A minibinder for 7,8-dihydroneopterin aldolase

The binder covered two helices and an adjoining loop on 7,8-dihydroneopterin aldolase, a folate biosynthesis enzyme, here from Alphaproteobacteria. This surface mixed nonpolar side chains with arginines and glutamates. Structures and outcomes alike were computed, so every effect on binding described here is a prediction rather than a measurement.

Target sequence: MNDTTSASPSQSPRALGGLRHVFIDRLTVMARIGVHAHEKLQPQRLIISVDLTVDDDRTAHHSDDLASVVCYETVVRRIEAFCRGEHINLLETLAEKLAELCLADPRVQSARLRIEKPDAFANAAAVGIAIERFRAASRSAD

Starting binder, 65 residues: RIEVIEIDNGYLNAYIYQKGDKEVIVFEDKTEKRWVVSFENGDIKIFTGDDAKEKAKKVAEEYLR

On the target, one helix presented R77, R78, A81, F82 and R84 and led into the loop at G85 and E86; the other presented E96, K97, E100, L101 and A104. The binder laid five strands and their loops across this site. Each round edited the best design so far, called the baseline, and was compared with it. Edits always refer to binder residues.

Round 1. T31N strengthened the modelled interaction. In a binder loop, threonine had only grazed target N89, whereas asparagine brushed H87, I88 and N89. Elsewhere, binder E40 gained a salt bridge with target R77. The longer polar side chain may have suited this edge of the site, though such light contacts did not explain the new bridge. N31 entered the baseline.

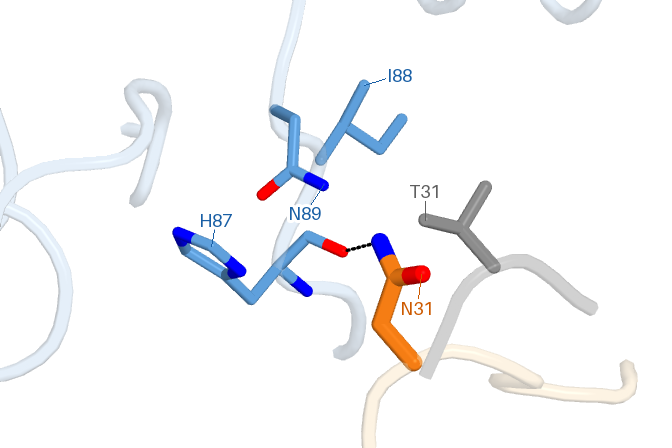
T31N beside target H87, I88 and N89, with the old side chain gray, the new one orange and target residues blue. Here and below, any dashes link polar atoms that lie close in one sampled model; some don't hold up in repeat predictions, and the text doesn't count them.

Round 2. With F27Y+R34A, the modelled interaction got weaker. On strand 3, phenylalanine had rested against target F82, G85 and E86; tyrosine kept only F82. On strand 4, alanine gave up the arginine's hydrogen bond to the target G85 backbone, and binder V36 also left G85. Either edit could have loosened the hold on the target loop, and neither was kept.

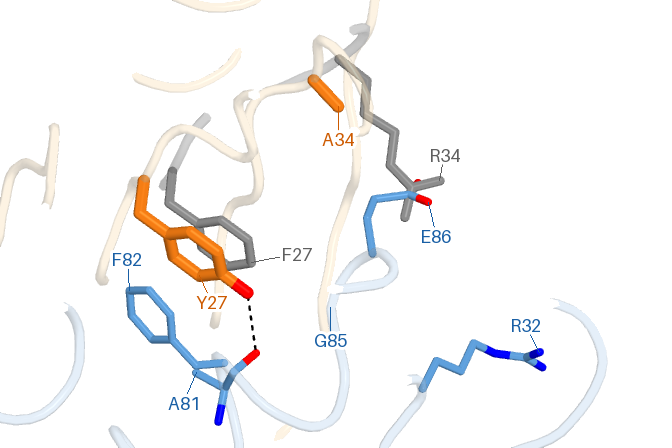
F27Y+R34A with target R32, A81, F82, G85 and E86.

Round 3. I5E+E40K made the modelled interaction much weaker. The variant could not be placed reliably on the target. I5, on strand 1, had lightly touched target R78 and A104, and loop residue E40 had paired with target R77. Lysine would bring a positive charge toward that arginine, a plausible cause, although the new glutamate on strand 1 could also have contributed. The baseline stood.

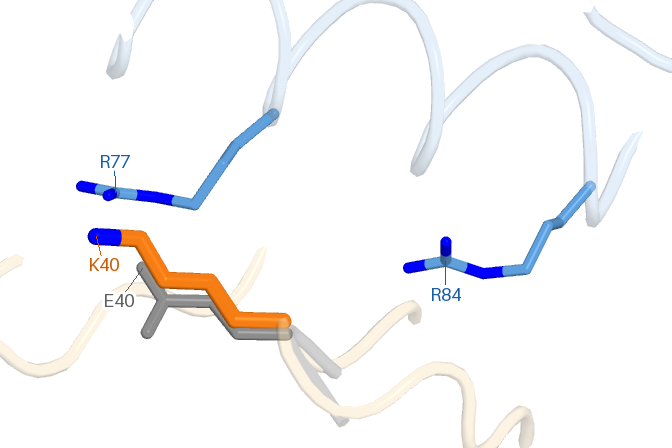
E40K near target R77 and R84, with the variant laid onto the baseline's pose.

Round 4. R1G+I25L gave a stronger modelled interaction. Position 1 made no lasting target contact with either side chain. On strand 3, I25 had leaned on target R78, while L25 settled against A81 and F82. Leucine branches farther from the backbone, which may have fitted that nonpolar patch better, but the edits were not separated. Both were carried forward.

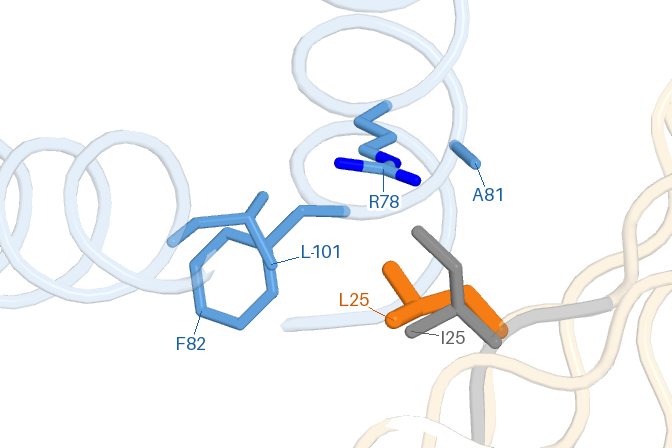
I25L with target R78, A81, F82 and L101.

Round 5. G42D left the modelled interaction about the same. Glycine on strand 5 had scarcely reached target R84; aspartate lay against it and formed a salt bridge. Exposed charge pairs compete with water, which may be why this one brought no clear gain. The baseline kept G42.

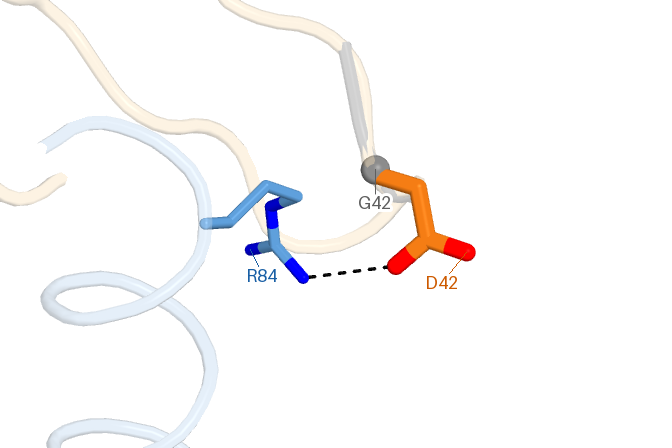
G42D beside target R84.

Round 6. After E28M+D29N, the modelled interaction was far weaker. No dependable binding arrangement emerged. E28, on strand 3, had grazed target E86, and loop residue D29 had pressed against that same glutamate despite their like charges. Removing negative charge here might have been expected to help, so the old contacts did not explain the loss. Both edits were dropped.

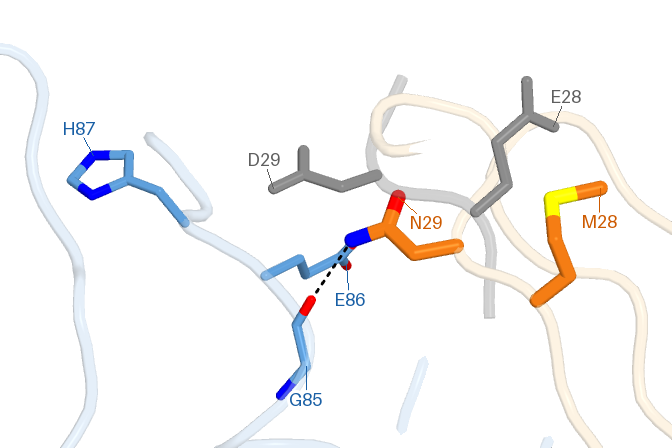
E28M+D29N with target G85, E86 and H87.

Round 7. S38Y sharply weakened the modelled interaction. Serine on strand 4 had sat against target A81 and hydrogen-bonded to its backbone. Tyrosine still touched A81 but bonded to R84 instead, and binder F39 lost its backbone hydrogen bond to R84. Binder L25 shifted from target A81 to R78, and binder E23 stopped packing against R78. The ring was probably too bulky for this close approach to the helix. S38 stayed.

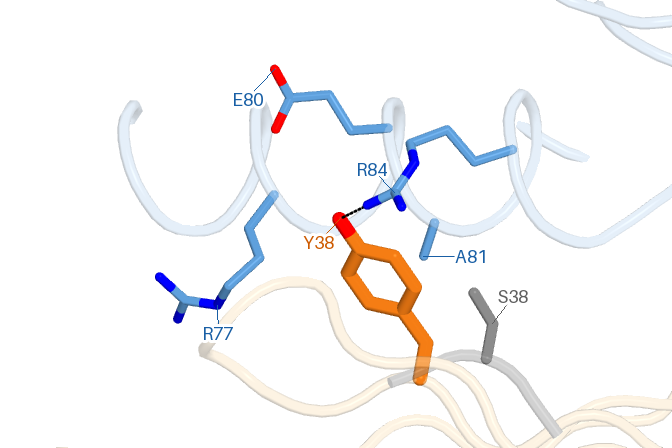
S38Y with target R77, E80, A81 and R84.

Round 8. E32I made no appreciable difference to the modelled interaction. The loop glutamate had only skimmed target H87, and isoleucine found no steady partner, suggesting that this position contributed little. The edit was not adopted.

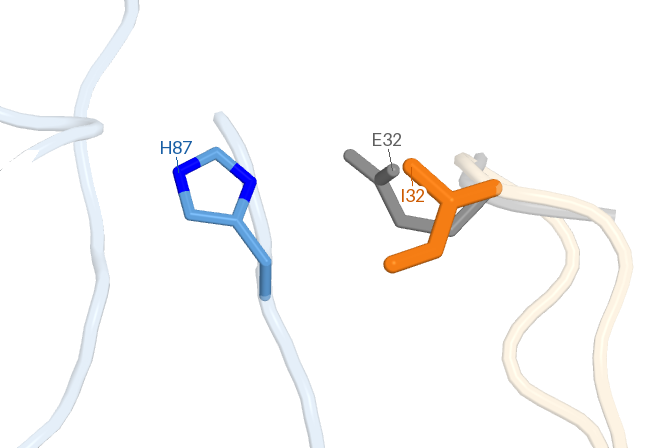
E32I near target H87.

Round 9. The modelled interaction weakened with I5S+G42A. S5 kept a faint contact with target A104 but lost isoleucine's touch on R78, while A42 rested on target R84. Binder I7 gained packing on target E100, L12 lost it, and E23 no longer packed against target R78. Since position 42 had tolerated aspartate, the smaller, polar residue at 5 was the likelier cause. Neither edit was retained.

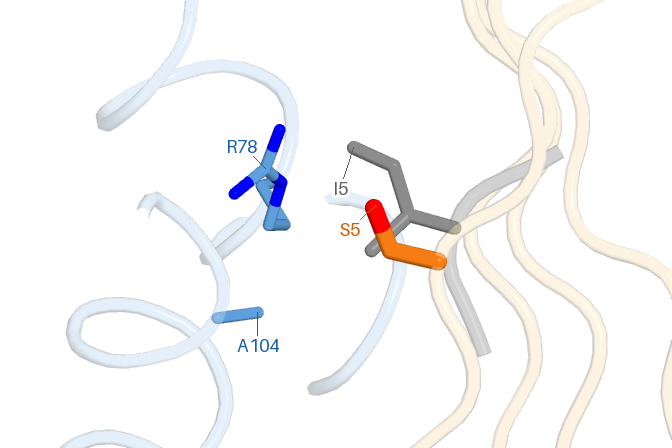
I5S with target R78 and A104.

Round 10. N9A+G10P made the modelled interaction stronger. At the end of strand 1, alanine traded the asparagine's hydrogen bond to target E100 for packing against it, and proline brushed E100 where glycine had made no stable contact. Binder Y11 and L12 both gained backbone hydrogen bonds to E100, and Y11 also came to rest on target K97. Proline restricts the backbone, so the pair may have held this loop in a shape that offered its amides to the glutamate. Both joined the baseline.

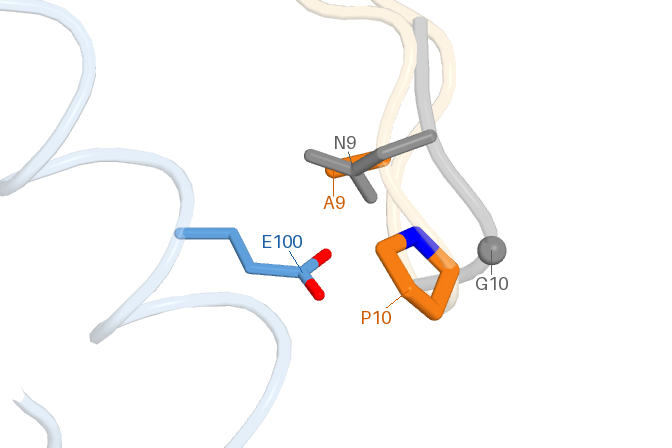
N9A+G10P beside target E100.

Round 11. P10G+N31S weakened the modelled interaction greatly. The binder's position became uncertain. P10 had only brushed target E100, and N31 the target stretch from H87 to N89, so little direct contact was at stake. Glycine may have freed the loop at E100, but the shorter side chain at 31 could not be excluded. The baseline was unchanged.

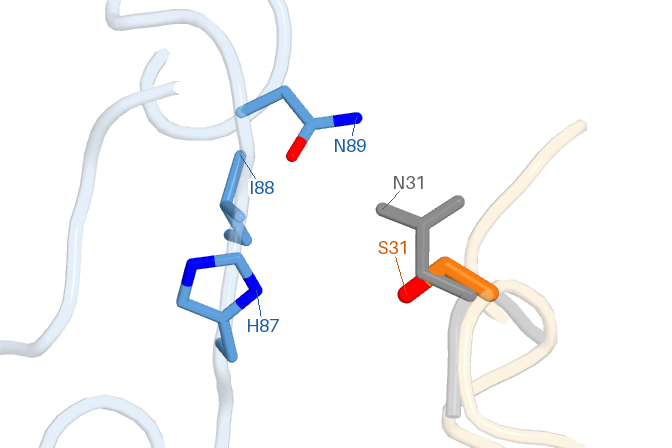
N31S near target H87, I88 and N89, with the variant laid onto the baseline's pose.

Round 12. With G42S, the modelled interaction held roughly level. Serine lay against target R84, which glycine had hardly reached. As with aspartate, extra contact with this flexible arginine seemed to add little, and G42 remained.

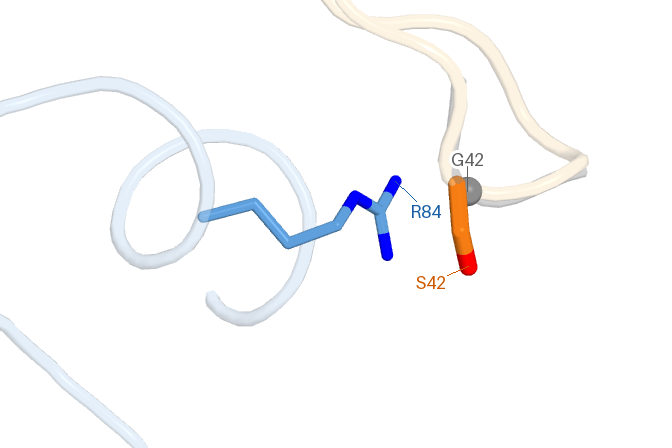
G42S beside target R84.

Round 13. I7K+Q18R produced a much weaker modelled interaction. The variant had no trustworthy placement. I7, on strand 1, had covered target L101 and A104, while Q18, on strand 2, had grazed target R78. Lysine would put a charge on a nonpolar patch, and arginine would approach another arginine. Either mismatch could have been responsible, and both edits were discarded.

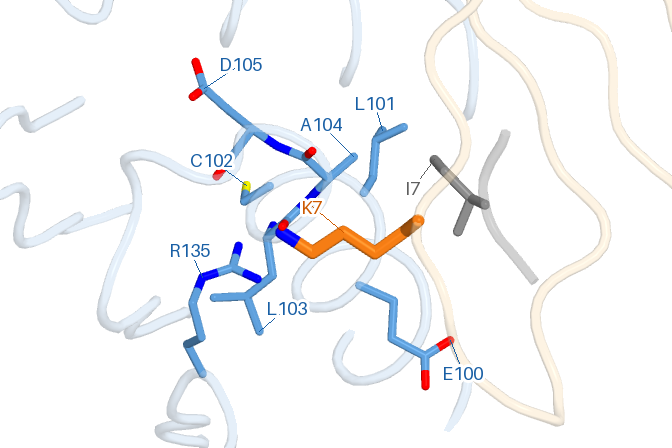
I7K with target E100 through D105 and R135, with the variant laid onto the baseline's pose.

Round 14. For F27L+N31R, the modelled interaction fell off steeply. No reliable complex was predicted. F27 had spanned target F82, G85 and E86, a surface that a smaller, nonaromatic leucine might cover poorly. Arginine would also add bulk and charge where N31 had lightly met target H87, I88 and N89. The two effects could not be told apart, and the baseline stood.

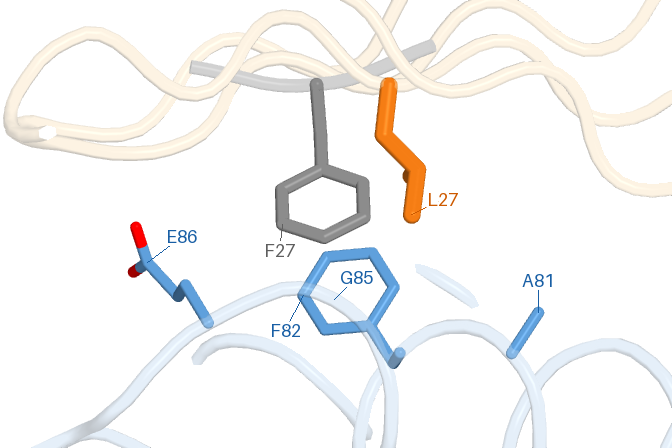
F27L with target A81, F82, G85 and E86.

Round 15. P10G+L25I left the modelled interaction far weaker. The binder's placement was again in doubt. These reversions removed the proline beside target E100 and the leucine on target A81 and F82. Both rounds containing P10G had now fared badly, pointing toward loop flexibility without isolating it. The starting design had contained both G10 and I25, so the size of the loss may have depended on other edits, such as neighboring A9. Neither reversion was kept.

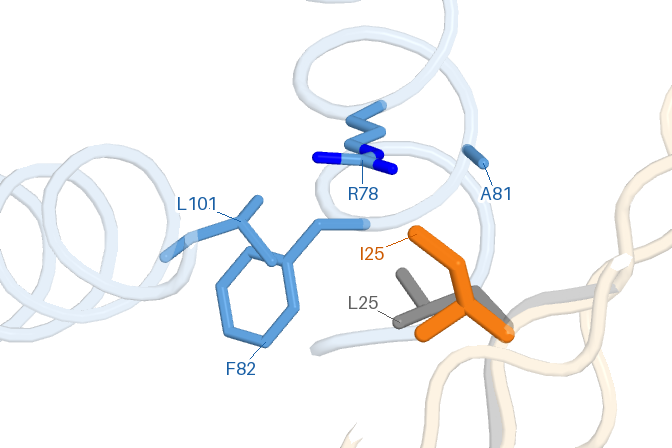
L25I with target R78, A81, F82 and L101, with the variant laid onto the baseline's pose.

Round 16. L25R made the modelled interaction much weaker. Leucine had nestled against target A81 and F82, whereas the arginine variant found no convincing position. A long, positive side chain probably suited neither that nonpolar patch nor the nearby target R77 and R78. L25 stayed.

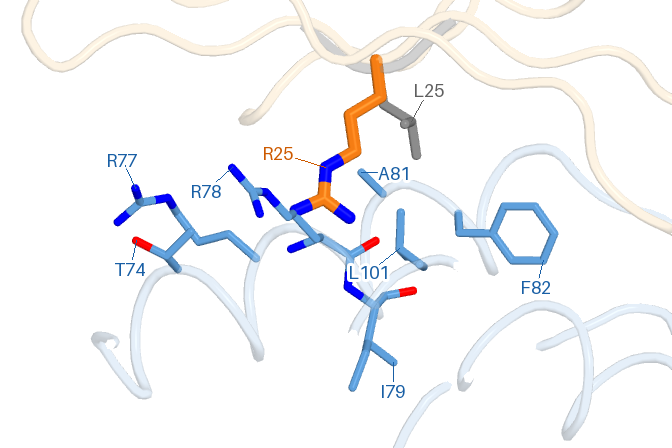
L25R with target T74, R77, R78, I79, A81, F82 and L101, with the variant laid onto the baseline's pose.

Round 17. Y11V+F27Y resulted in a weaker modelled interaction. In the loop, valine still lay against target E96, K97 and E100, but the backbone hydrogen bonds from binder positions 11 and 12 to E100 disappeared. Y27 touched only target F82, losing G85 and E86 as in round 2. That repetition suggested that the added hydroxyl fitted poorly, while valine may have distorted the loop. Both were rejected.

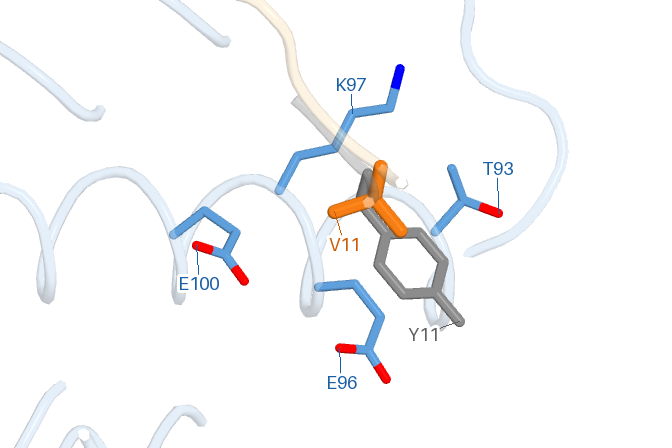
Y11V with target T93, E96, K97 and E100.

Round 18. The modelled interaction became far weaker with L25K. No credible arrangement replaced the leucine's packing on target A81 and F82. Lysine thus echoed arginine, supporting the inference that this spot disfavored a long, positively charged side chain. The baseline retained L25.

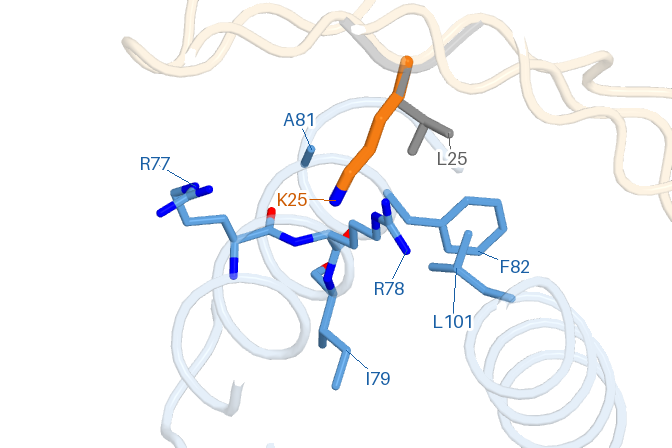
L25K with target R77, R78, I79, A81, F82 and L101, with the variant laid onto the baseline's pose.

Round 19. D29G strengthened the modelled interaction. Aspartate had pressed a negative charge against target E86; glycine only grazed it. Binder R34 exchanged its hydrogen bond to the target G85 backbone for packing and a salt bridge with E86, while binder F27 let go of E86. Farther away, binder Y11 gained a backbone hydrogen bond to target K97. Removing the side chain probably eased repulsion and made room for R34. Asparagine had not helped alongside E28M, so space or backbone freedom may have mattered as well as charge. G29 was kept.

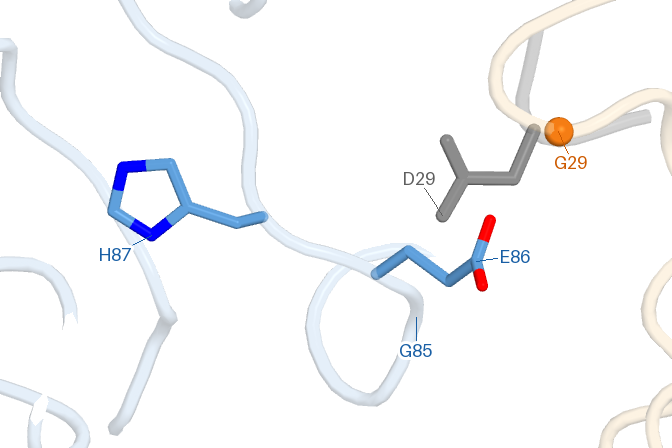
D29G with target G85, E86 and H87.

The best design came from round 19 and carried R1G+N9A+G10P+I25L+D29G+T31N. Its modelled interaction was much stronger than that of the start, and its interface was predicted with confidence.

Final binder: GIEVIEIDAPYLNAYIYQKGDKEVLVFEGKNEKRWVVSFENGDIKIFTGDDAKEKAKKVAEEYLR

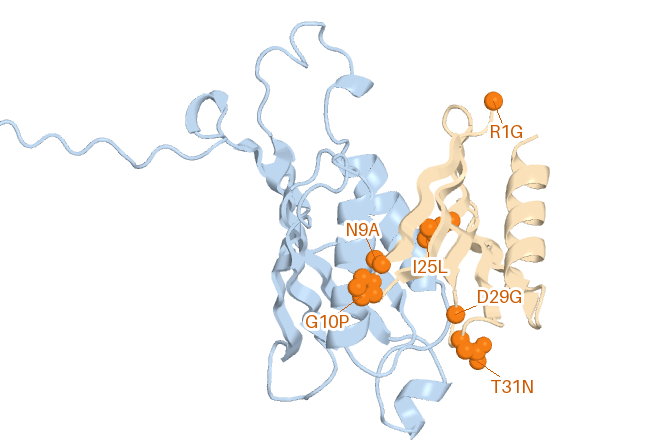
The final complex, with the target pale blue, the binder pale orange and side chains that differ from the start as orange spheres.

Against this target, the predictions favored a nonpolar center: binder L25 on target A81 and F82, F27 on F82 and G85, L12 on F82 and L101, and I7 on L101 and A104. A small serine at binder position 38 let its side chain bond to the target A81 backbone while the backbone of binder F39 bonded to R84. At target E100, they favored the binder loop A9, P10, Y11 and L12, which offered backbone hydrogen bonds. Around the rim, opposite charges were paired: binder E23 with target R78, E40 with R77, and R34 with E86, with glycine at binder 29 and asparagine at 31 nearby.

The clearest things to avoid, according to the predictions, were a positive side chain at binder 25, a bulky ring at 38 and an aspartate at 29 facing target E86. Paired edits also cautioned, less certainly, against lysine at 7 or 40, polar residues at 5, glycine at 10, valine at 11, and replacing F27 or R34. Single edits at binder 32 and 42 made little predicted difference, even when one added a salt bridge.